# Shaping a nanobody against a YCII-related domain-containing protein

A surface that mixes charged and oily side chains poses a double chemical problem. A binder must shield the hydrophobic parts from water while supplying partners for any polar groups it buries. The site considered here, on a YCII-related domain-containing protein, is such a surface.

Target sequence: MTTDGKVAAQRYLISFDDGAMDSIPEEDLPSVGEAAHKVLRDAKAAGVWIFGCGVGRQQSTIVATDGTITAGPVQETKAVIGGFSIIEVSSREEAHIWAARFAAACRCAQEVREIMFDPES

Starting nanobody: EVQLVESGGGLVQPGGSLRLSCAASGRIDSFDRLAWYRQAPGKGRELVAGISSTGYLRYADSVKGRFTISRDNAKNTLYLQMNSLRPEDTAVYYCAAIEGKGFFFSYGGIEYIFYWGQGTLVTVSS

The two are predicted to dock like this:
Amino acid sequence: MTTDGKVAAQRYLISFDDGAMDSIPEEDLPSVGEAAHKVLRDAKAAGVWIFGCGVGRQQSTIVATDGTITAGPVQETKAVIGGFSIIEVSSREEAHIWAARFAAACRCAQEVREIMFDPES
Amino acid sequence: EVQLVESGGGLVQPGGSLRLSCAASGRIDSFDRLAWYRQAPGKGRELVAGISSTGYLRYADSVKGRFTISRDNAKNTLYLQMNSLRPEDTAVYYCAAIEGKGFFFSYGGIEYIFYWGQGTLVTVSS
Repeated sequence: MTTDGKVAAQRYLISFDDGAMDSIPEEDLPSVGEAAHKVLRDAKAAGVWIFGCGVGRQQSTIVATDGTITAGPVQETKAVIGGFSIIEVSSREEAHIWAARFAAACRCAQEVREIMFDPES
Repeated sequence: EVQLVESGGGLVQPGGSLRLSCAASGRIDSFDRLAWYRQAPGKGRELVAGISSTGYLRYADSVKGRFTISRDNAKNTLYLQMNSLRPEDTAVYYCAAIEGKGFFFSYGGIEYIFYWGQGTLVTVSS
């Protein structure tokens, strides 16, 4: 991802676990949503926004390597993603700044992980 | 679509106890939050107690220590145990299932769908 000797932009996954927002009262959720959308709009205006969304709480399904489909377990893993953002920025420090803004807006901690580069993606 | 049916309301003396039940026609473990709300005459509907899909509990200040929300996923039933009842607890109690998408980055903010029961009357008087 180098272009002219400058540090190339890299993508970061910023996420929070299902349940991380459970303590937010129902009456506050609209204002939390507006605050999060403001961060999203700012990220779009800054040109760093790729994609992001909440992940629905539904019975998951598991597709095996032979194509067999089974009902997902309600709780088999230690963490289930509740929502996420993917941004493209020039440094890990910049990614942390955006994650801090999302953490404040969503009132929950945000996990930051670098996404591996794949030119066919 | 889910249907919710409350039962267990009635007339009780101050200091008494009641247990409300809410039977669901669908899986209650698929909703983000389940809750009991109440509406006293001439007042708005207010949260009494809530339970999230992960077990996080919330209570109105006025009922903390007296009311307990719980659920039985195998029976698709939500409960409200009400102890030390007071005349100000008199209200129609509604079961609610709340389908939200945790958090959406979509137009207009977070969307919620409330599914409501028909309500069960609780009267606390001597």

All structures here are computer models of the two proteins together, and every binding outcome is predicted from them rather than measured. Residues are numbered sequentially along each chain. Each step mutates the running best, which is replaced only when a variant comes out ahead.

## 1. What does T54N+Y56N do?

Prediction: The pair is disfavored by the calculation. In CDR2, small amides replace a threonine and an aromatic ring. Neither this variant nor the starting nanobody settles into a reliable pose, so contacts cannot explain the result.

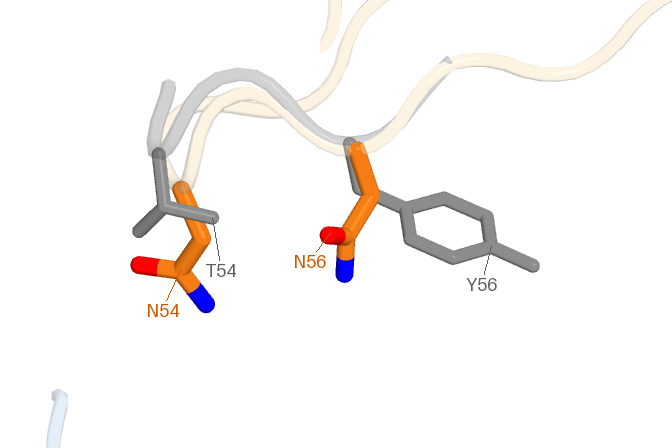
T54N+Y56N, with the old binder laid onto the new pose, old side chains gray and new ones orange; target residues, blue elsewhere, are too distant to draw. These views use one predicted model apiece and draw its polar contacts as dashes; some don't hold up in repeat predictions, and the text doesn't count them.

## 2. How does R33Y+F103R fare?

Prediction: It comes out behind the start. A positive charge leaves CDR1, while another replaces an aromatic ring in CDR3. The placement on the target remains too uncertain to interpret.

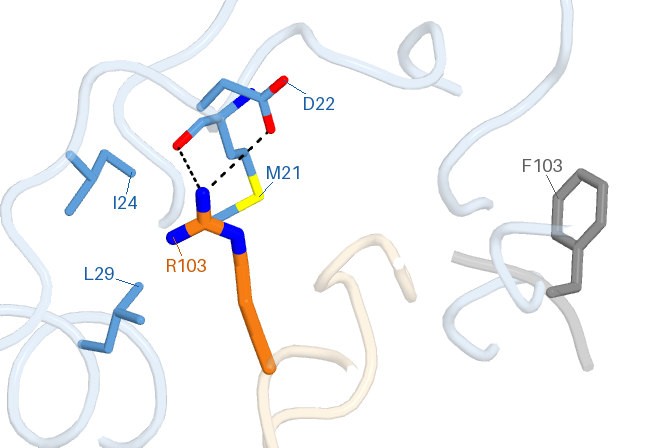
F103R with target M21, D22, I24 and L29, the old binder overlaid on the new pose.

## 3. What follows from R58I+F103L?

Prediction: These mutations are expected to diminish binding. CDR2 trades a charge for a branched hydrocarbon, and CDR3 trades a ring for leucine. No trustworthy pose shows which matters.

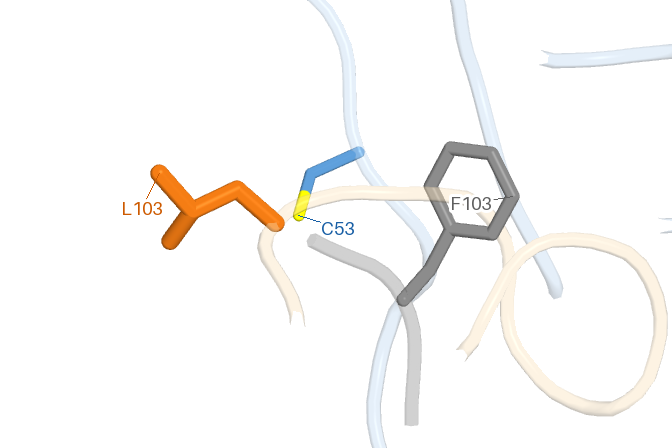
F103L with target C53, the old binder overlaid on the new pose.

## 4. Where does S53E+F105I rank?

Prediction: It falls behind the start. Glutamate brings negative charge to CDR2, and isoleucine keeps CDR3 position 105 hydrophobic. Again, the model offers no dependable contacts.

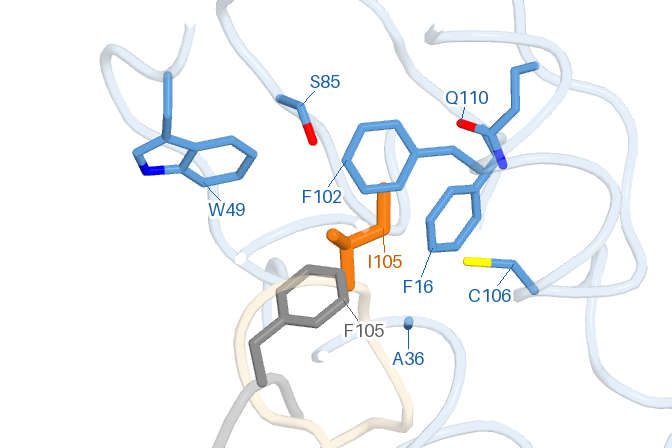
F105I with target residues including F16, A36 and W49, the old binder overlaid on the new pose.

## 5. What is the effect of K101R+S106G?

Prediction: The variant is about level with the start, which remains the running best. In the binder's CDR3, R101 finds no lasting partner, and G106 only grazes target G54, V55 and G82.

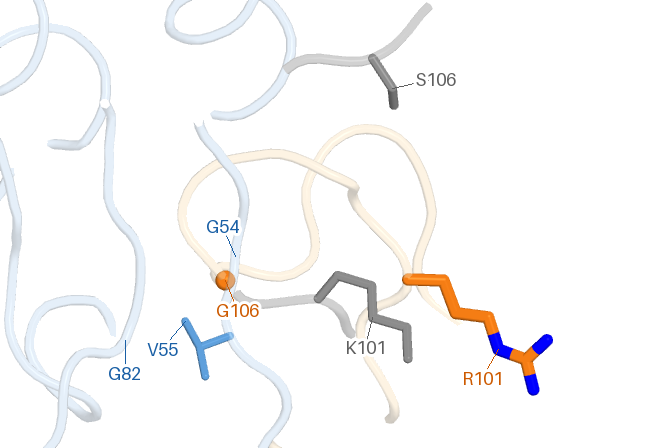
K101R+S106G with target G54, V55 and G82, the old binder overlaid on the new pose.

## 6. How does R58T+F105L compare?

Prediction: The calculation disfavors it. A long, charged CDR2 side chain becomes short and neutral, and a CDR3 ring becomes aliphatic. With the pose unresolved, the cause is unclear.

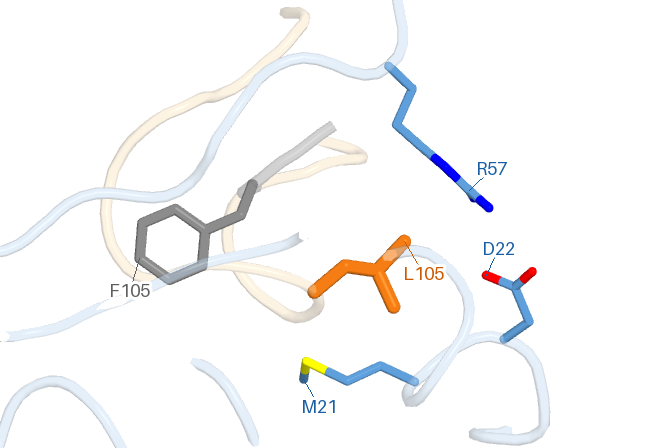
F105L with target M21, D22 and R57, the old binder overlaid on the new pose.

## 7. What happens with R33H+R58F?

Prediction: Binding is expected to diminish. Rings replace arginines in CDR1 and CDR2, again without a reliable pose. Every variant so far that removes an arginine falls behind, which may mean that positive charge suits this partly acidic site.

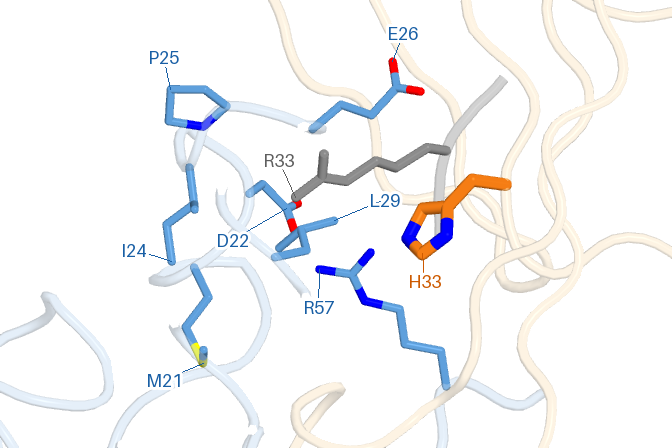
R33H with target residues including M21, D22, I24 and E26.

## 8. How does G100I+F105G fare?

Prediction: The pair is favored by the calculation and becomes the running best. The model now places the binder, with CDR3 residue I100 resting against target L29 and G105 just brushing target F16, C53 and G54.

Isoleucine offers a hydrophobic partner for leucine that glycine cannot, and removing the ring at 105 may let the loop settle. Neither mutation is tested alone, so the credit belongs to the pair.

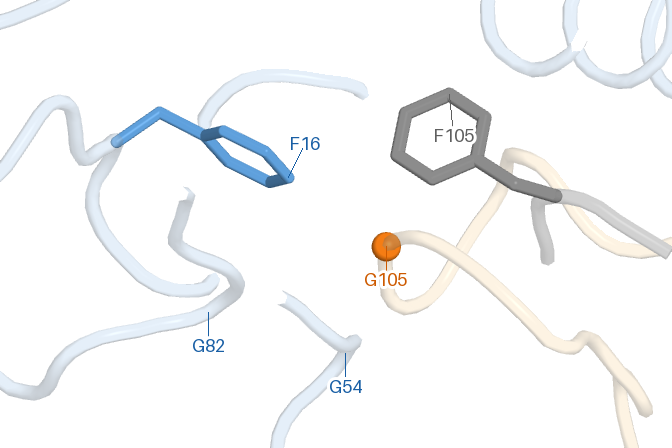
F105G with target F16, G54 and G82, the old binder overlaid on the new pose.

## 9. What does Y107G+Y112V do?

Prediction: It comes out far ahead and is carried forward as the running best. In CDR3, Y107 lies against target M21 and L29, whereas G107 holds no consistent contact. Binder position 112 shifts from target P30, as tyrosine, to target E26 and L29, as valine.

Removing two bulky rings may let CDR3 sit better along this target helix, although their separate effects are unknown. A design can give up a contact and still improve in the prediction.

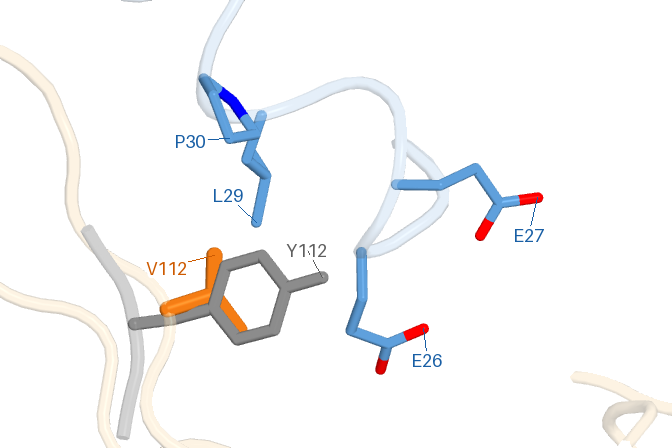
Y112V with target E26, E27, L29 and P30.

## 10. Where does Y56Q+G105V rank?

Prediction: It comes out behind the running best. In CDR2, Y56 covers target D22 and S23, while glutamine reaches only D22. Valine at binder position 105 loses glycine's faint touch on target H37, and the neighboring binder F104 parts from target L40 and W49.

A branched side chain may restrict the turn that positions F104, but the smaller CDR2 contact could also contribute.

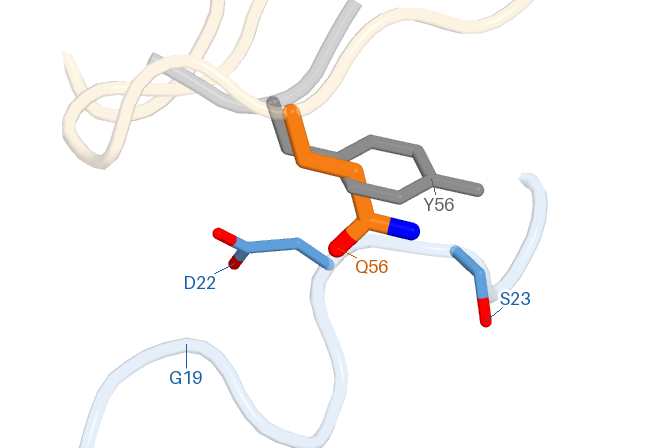
Y56Q with target G19, D22 and S23.

## 11. What follows from R33V+Y56W?

Prediction: The pair is strongly disfavored. In the running best, CDR1 residue R33 hydrogen-bonds to the backbone of target M21, D22 and I24 and forms a salt bridge with target E26. Valine can do neither, and the variant loses any dependable pose.

Arginine's several hydrogen-bond donors and positive charge seem well matched to this loop. Tryptophan may also fit poorly where binder Y56 meets target D22 and S23.

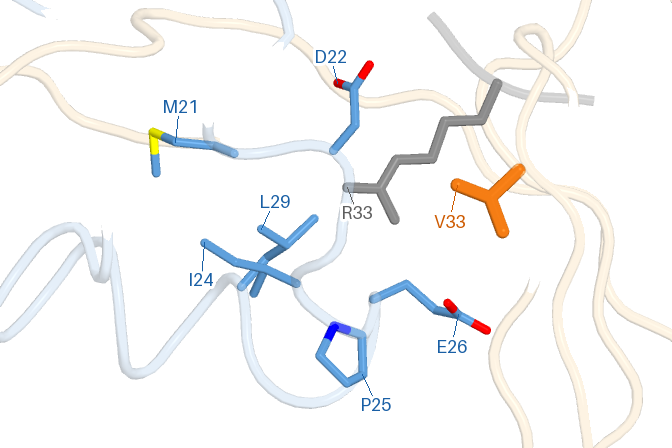
R33V with target M21, D22, I24, P25, E26 and L29.

## 12. What is the effect of D32Y+T54V?

Prediction: Computed binding diminishes sharply. In CDR1, D32 gives up its salt bridge with target R57, although tyrosine contacts target L29 and R57 and makes backbone-mediated hydrogen bonds with target M21 and R57. In CDR2, T54 loses its hydrogen bond to target D22, and valine merely skims that loop.

Elsewhere, binder R58 gains contact with target P25, but binder F103 loses its backbone hydrogen bond to target H37, and binder F104 leaves target L40 and W49. The new contacts apparently cannot repay these losses.

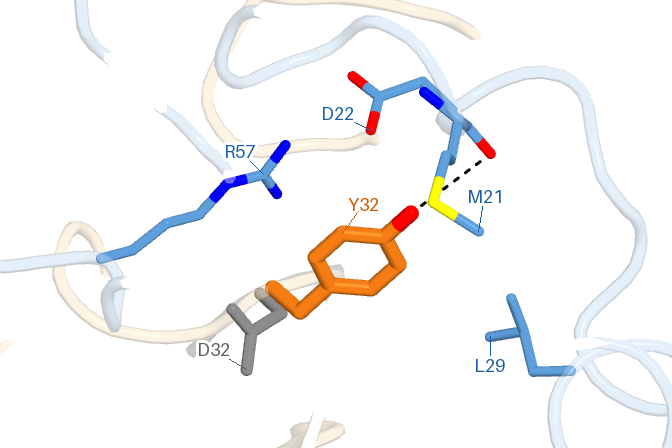
D32Y with target M21, D22, L29 and R57.

## 13. How does S52A+I110H compare?

Prediction: Modelled binding is essentially unchanged, so the running best stays. Alanine at CDR2 position 52 still touches target D22 but lacks serine's hydrogen bond. Histidine at CDR3 position 110 meets target L29 and G33, as isoleucine does. Both changes seem tolerated, unless their effects cancel.

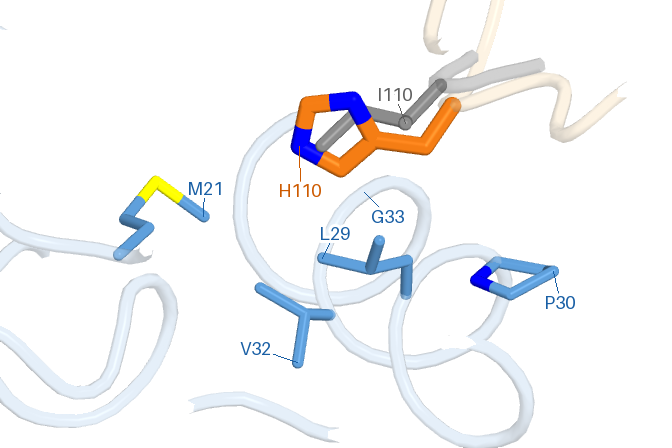
I110H with target M21, L29, P30, V32 and G33.

## 14. What happens with S52K+T54H?

Prediction: The variant lands far behind. Both CDR2 hydroxyls, and their hydrogen bonds to target D22, disappear. Lysine touches D22 without forming a salt bridge, and histidine lies against target D18 and G19. Binder R33 also loses its bond to the D22 backbone, while binder R58 and F103 gain contacts with target P25 and G54, respectively.

The larger side chains probably disturb the arrangement around target D22, where geometry seems to matter more than extra positive charge.

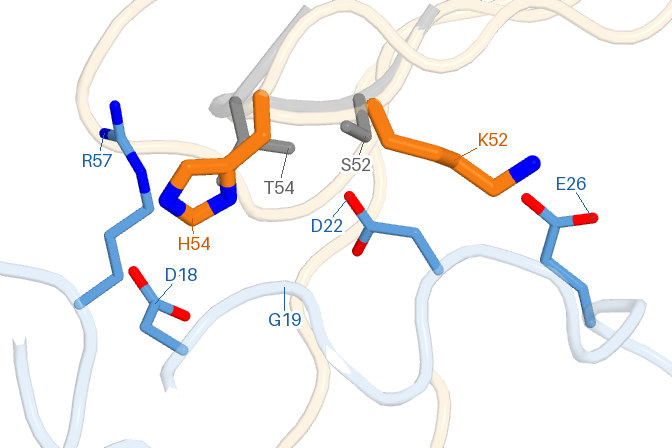
S52K+T54H with target D18, G19, D22, E26 and R57.

## 15. How does R58N+F104M fare?

Prediction: It is disfavored by the calculation. In CDR2, asparagine loses arginine's salt bridge with target E26 and finds no replacement. In CDR3, F104 nestles among target A36, L40, W49, G52 and C53, whereas methionine keeps A36 and C53 and adds the target's F102.

A flexible chain may fill this hydrophobic patch less well than a flat ring, though the lost charge pair could equally explain the result.

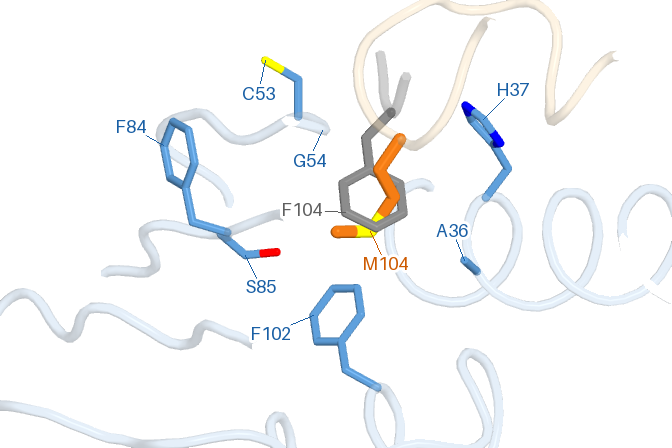
F104M with target residues including A36, C53, F84 and F102.

## 16. What does Y56R+F103K do?

Prediction: The mutations are expected to diminish binding and are not kept. Arginine at CDR2 position 56 retains contact with target D22 but loses S23. Lysine at CDR3 position 103 loses the backbone hydrogen bond to target H37, and binder F104 slips from target W49 and G52.

Lysine has the same backbone atoms as phenylalanine, so the missing bond suggests that the loop shifts.

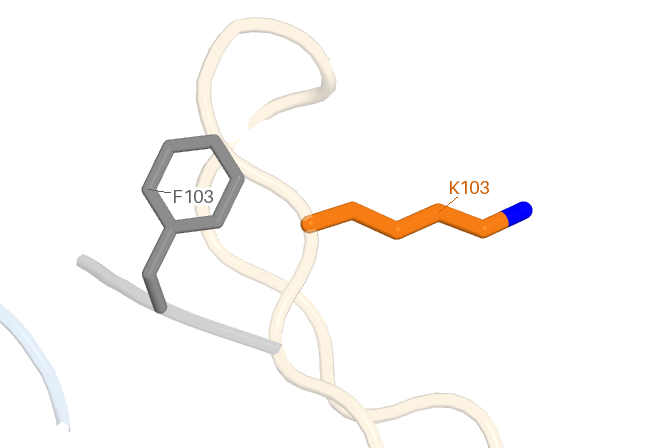
F103K, the old binder overlaid on the new pose, with no target residue near enough to draw.

## The best-ranked design

The variant from step 9, carrying G100I+F105G+Y107G+Y112V, is the overall best. It comes out far ahead of the start in the prediction, and its interface is modelled with moderate confidence.

Final sequence: EVQLVESGGGLVQPGGSLRLSCAASGRIDSFDRLAWYRQAPGKGRELVAGISSTGYLRYADSVKGRFTISRDNAKNTLYLQMNSLRPEDTAVYYCAAIEIKGFFGSGGGIEVIFYWGQGTLVTVSS

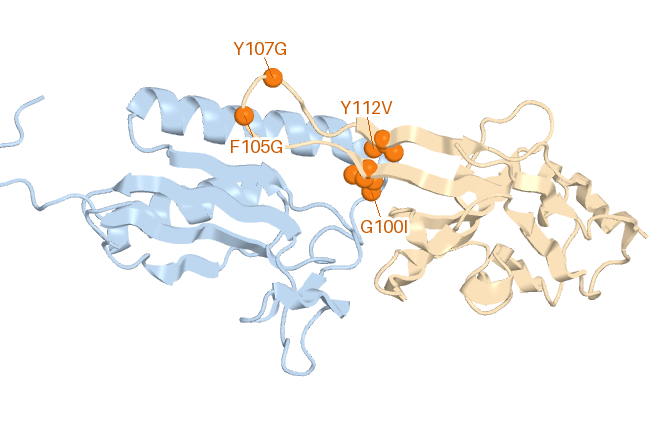
The final complex, with the target pale blue, the binder pale orange and side chains that differ from the start as orange spheres.

## What this target wants from a binder

Because mutations come in pairs, preferences at single positions are inferences. In CDR1 and CDR2, the predictions favor well-placed polar partners. Binder R33 grips the target loop's backbone and joins binder R58 in pairing with target E26. Binder D32 and S53 engage target R57. Around target D22, the favored binder residues are a small one at 52, hydroxyl-bearing T54 and aromatic Y56.

In CDR3, the predictions favor compact hydrophobic side chains at 100 and 112 against target L29, glycines at 105 and 107, and the F104 ring against target A36, L40 and W49. Binder F103 and G108 add backbone hydrogen bonds with target H37, while position 110 appears to accept isoleucine or histidine.

The calculations disfavor variants that remove the salt bridges, crowd target D22 or pull binder F104 from its hydrophobic patch.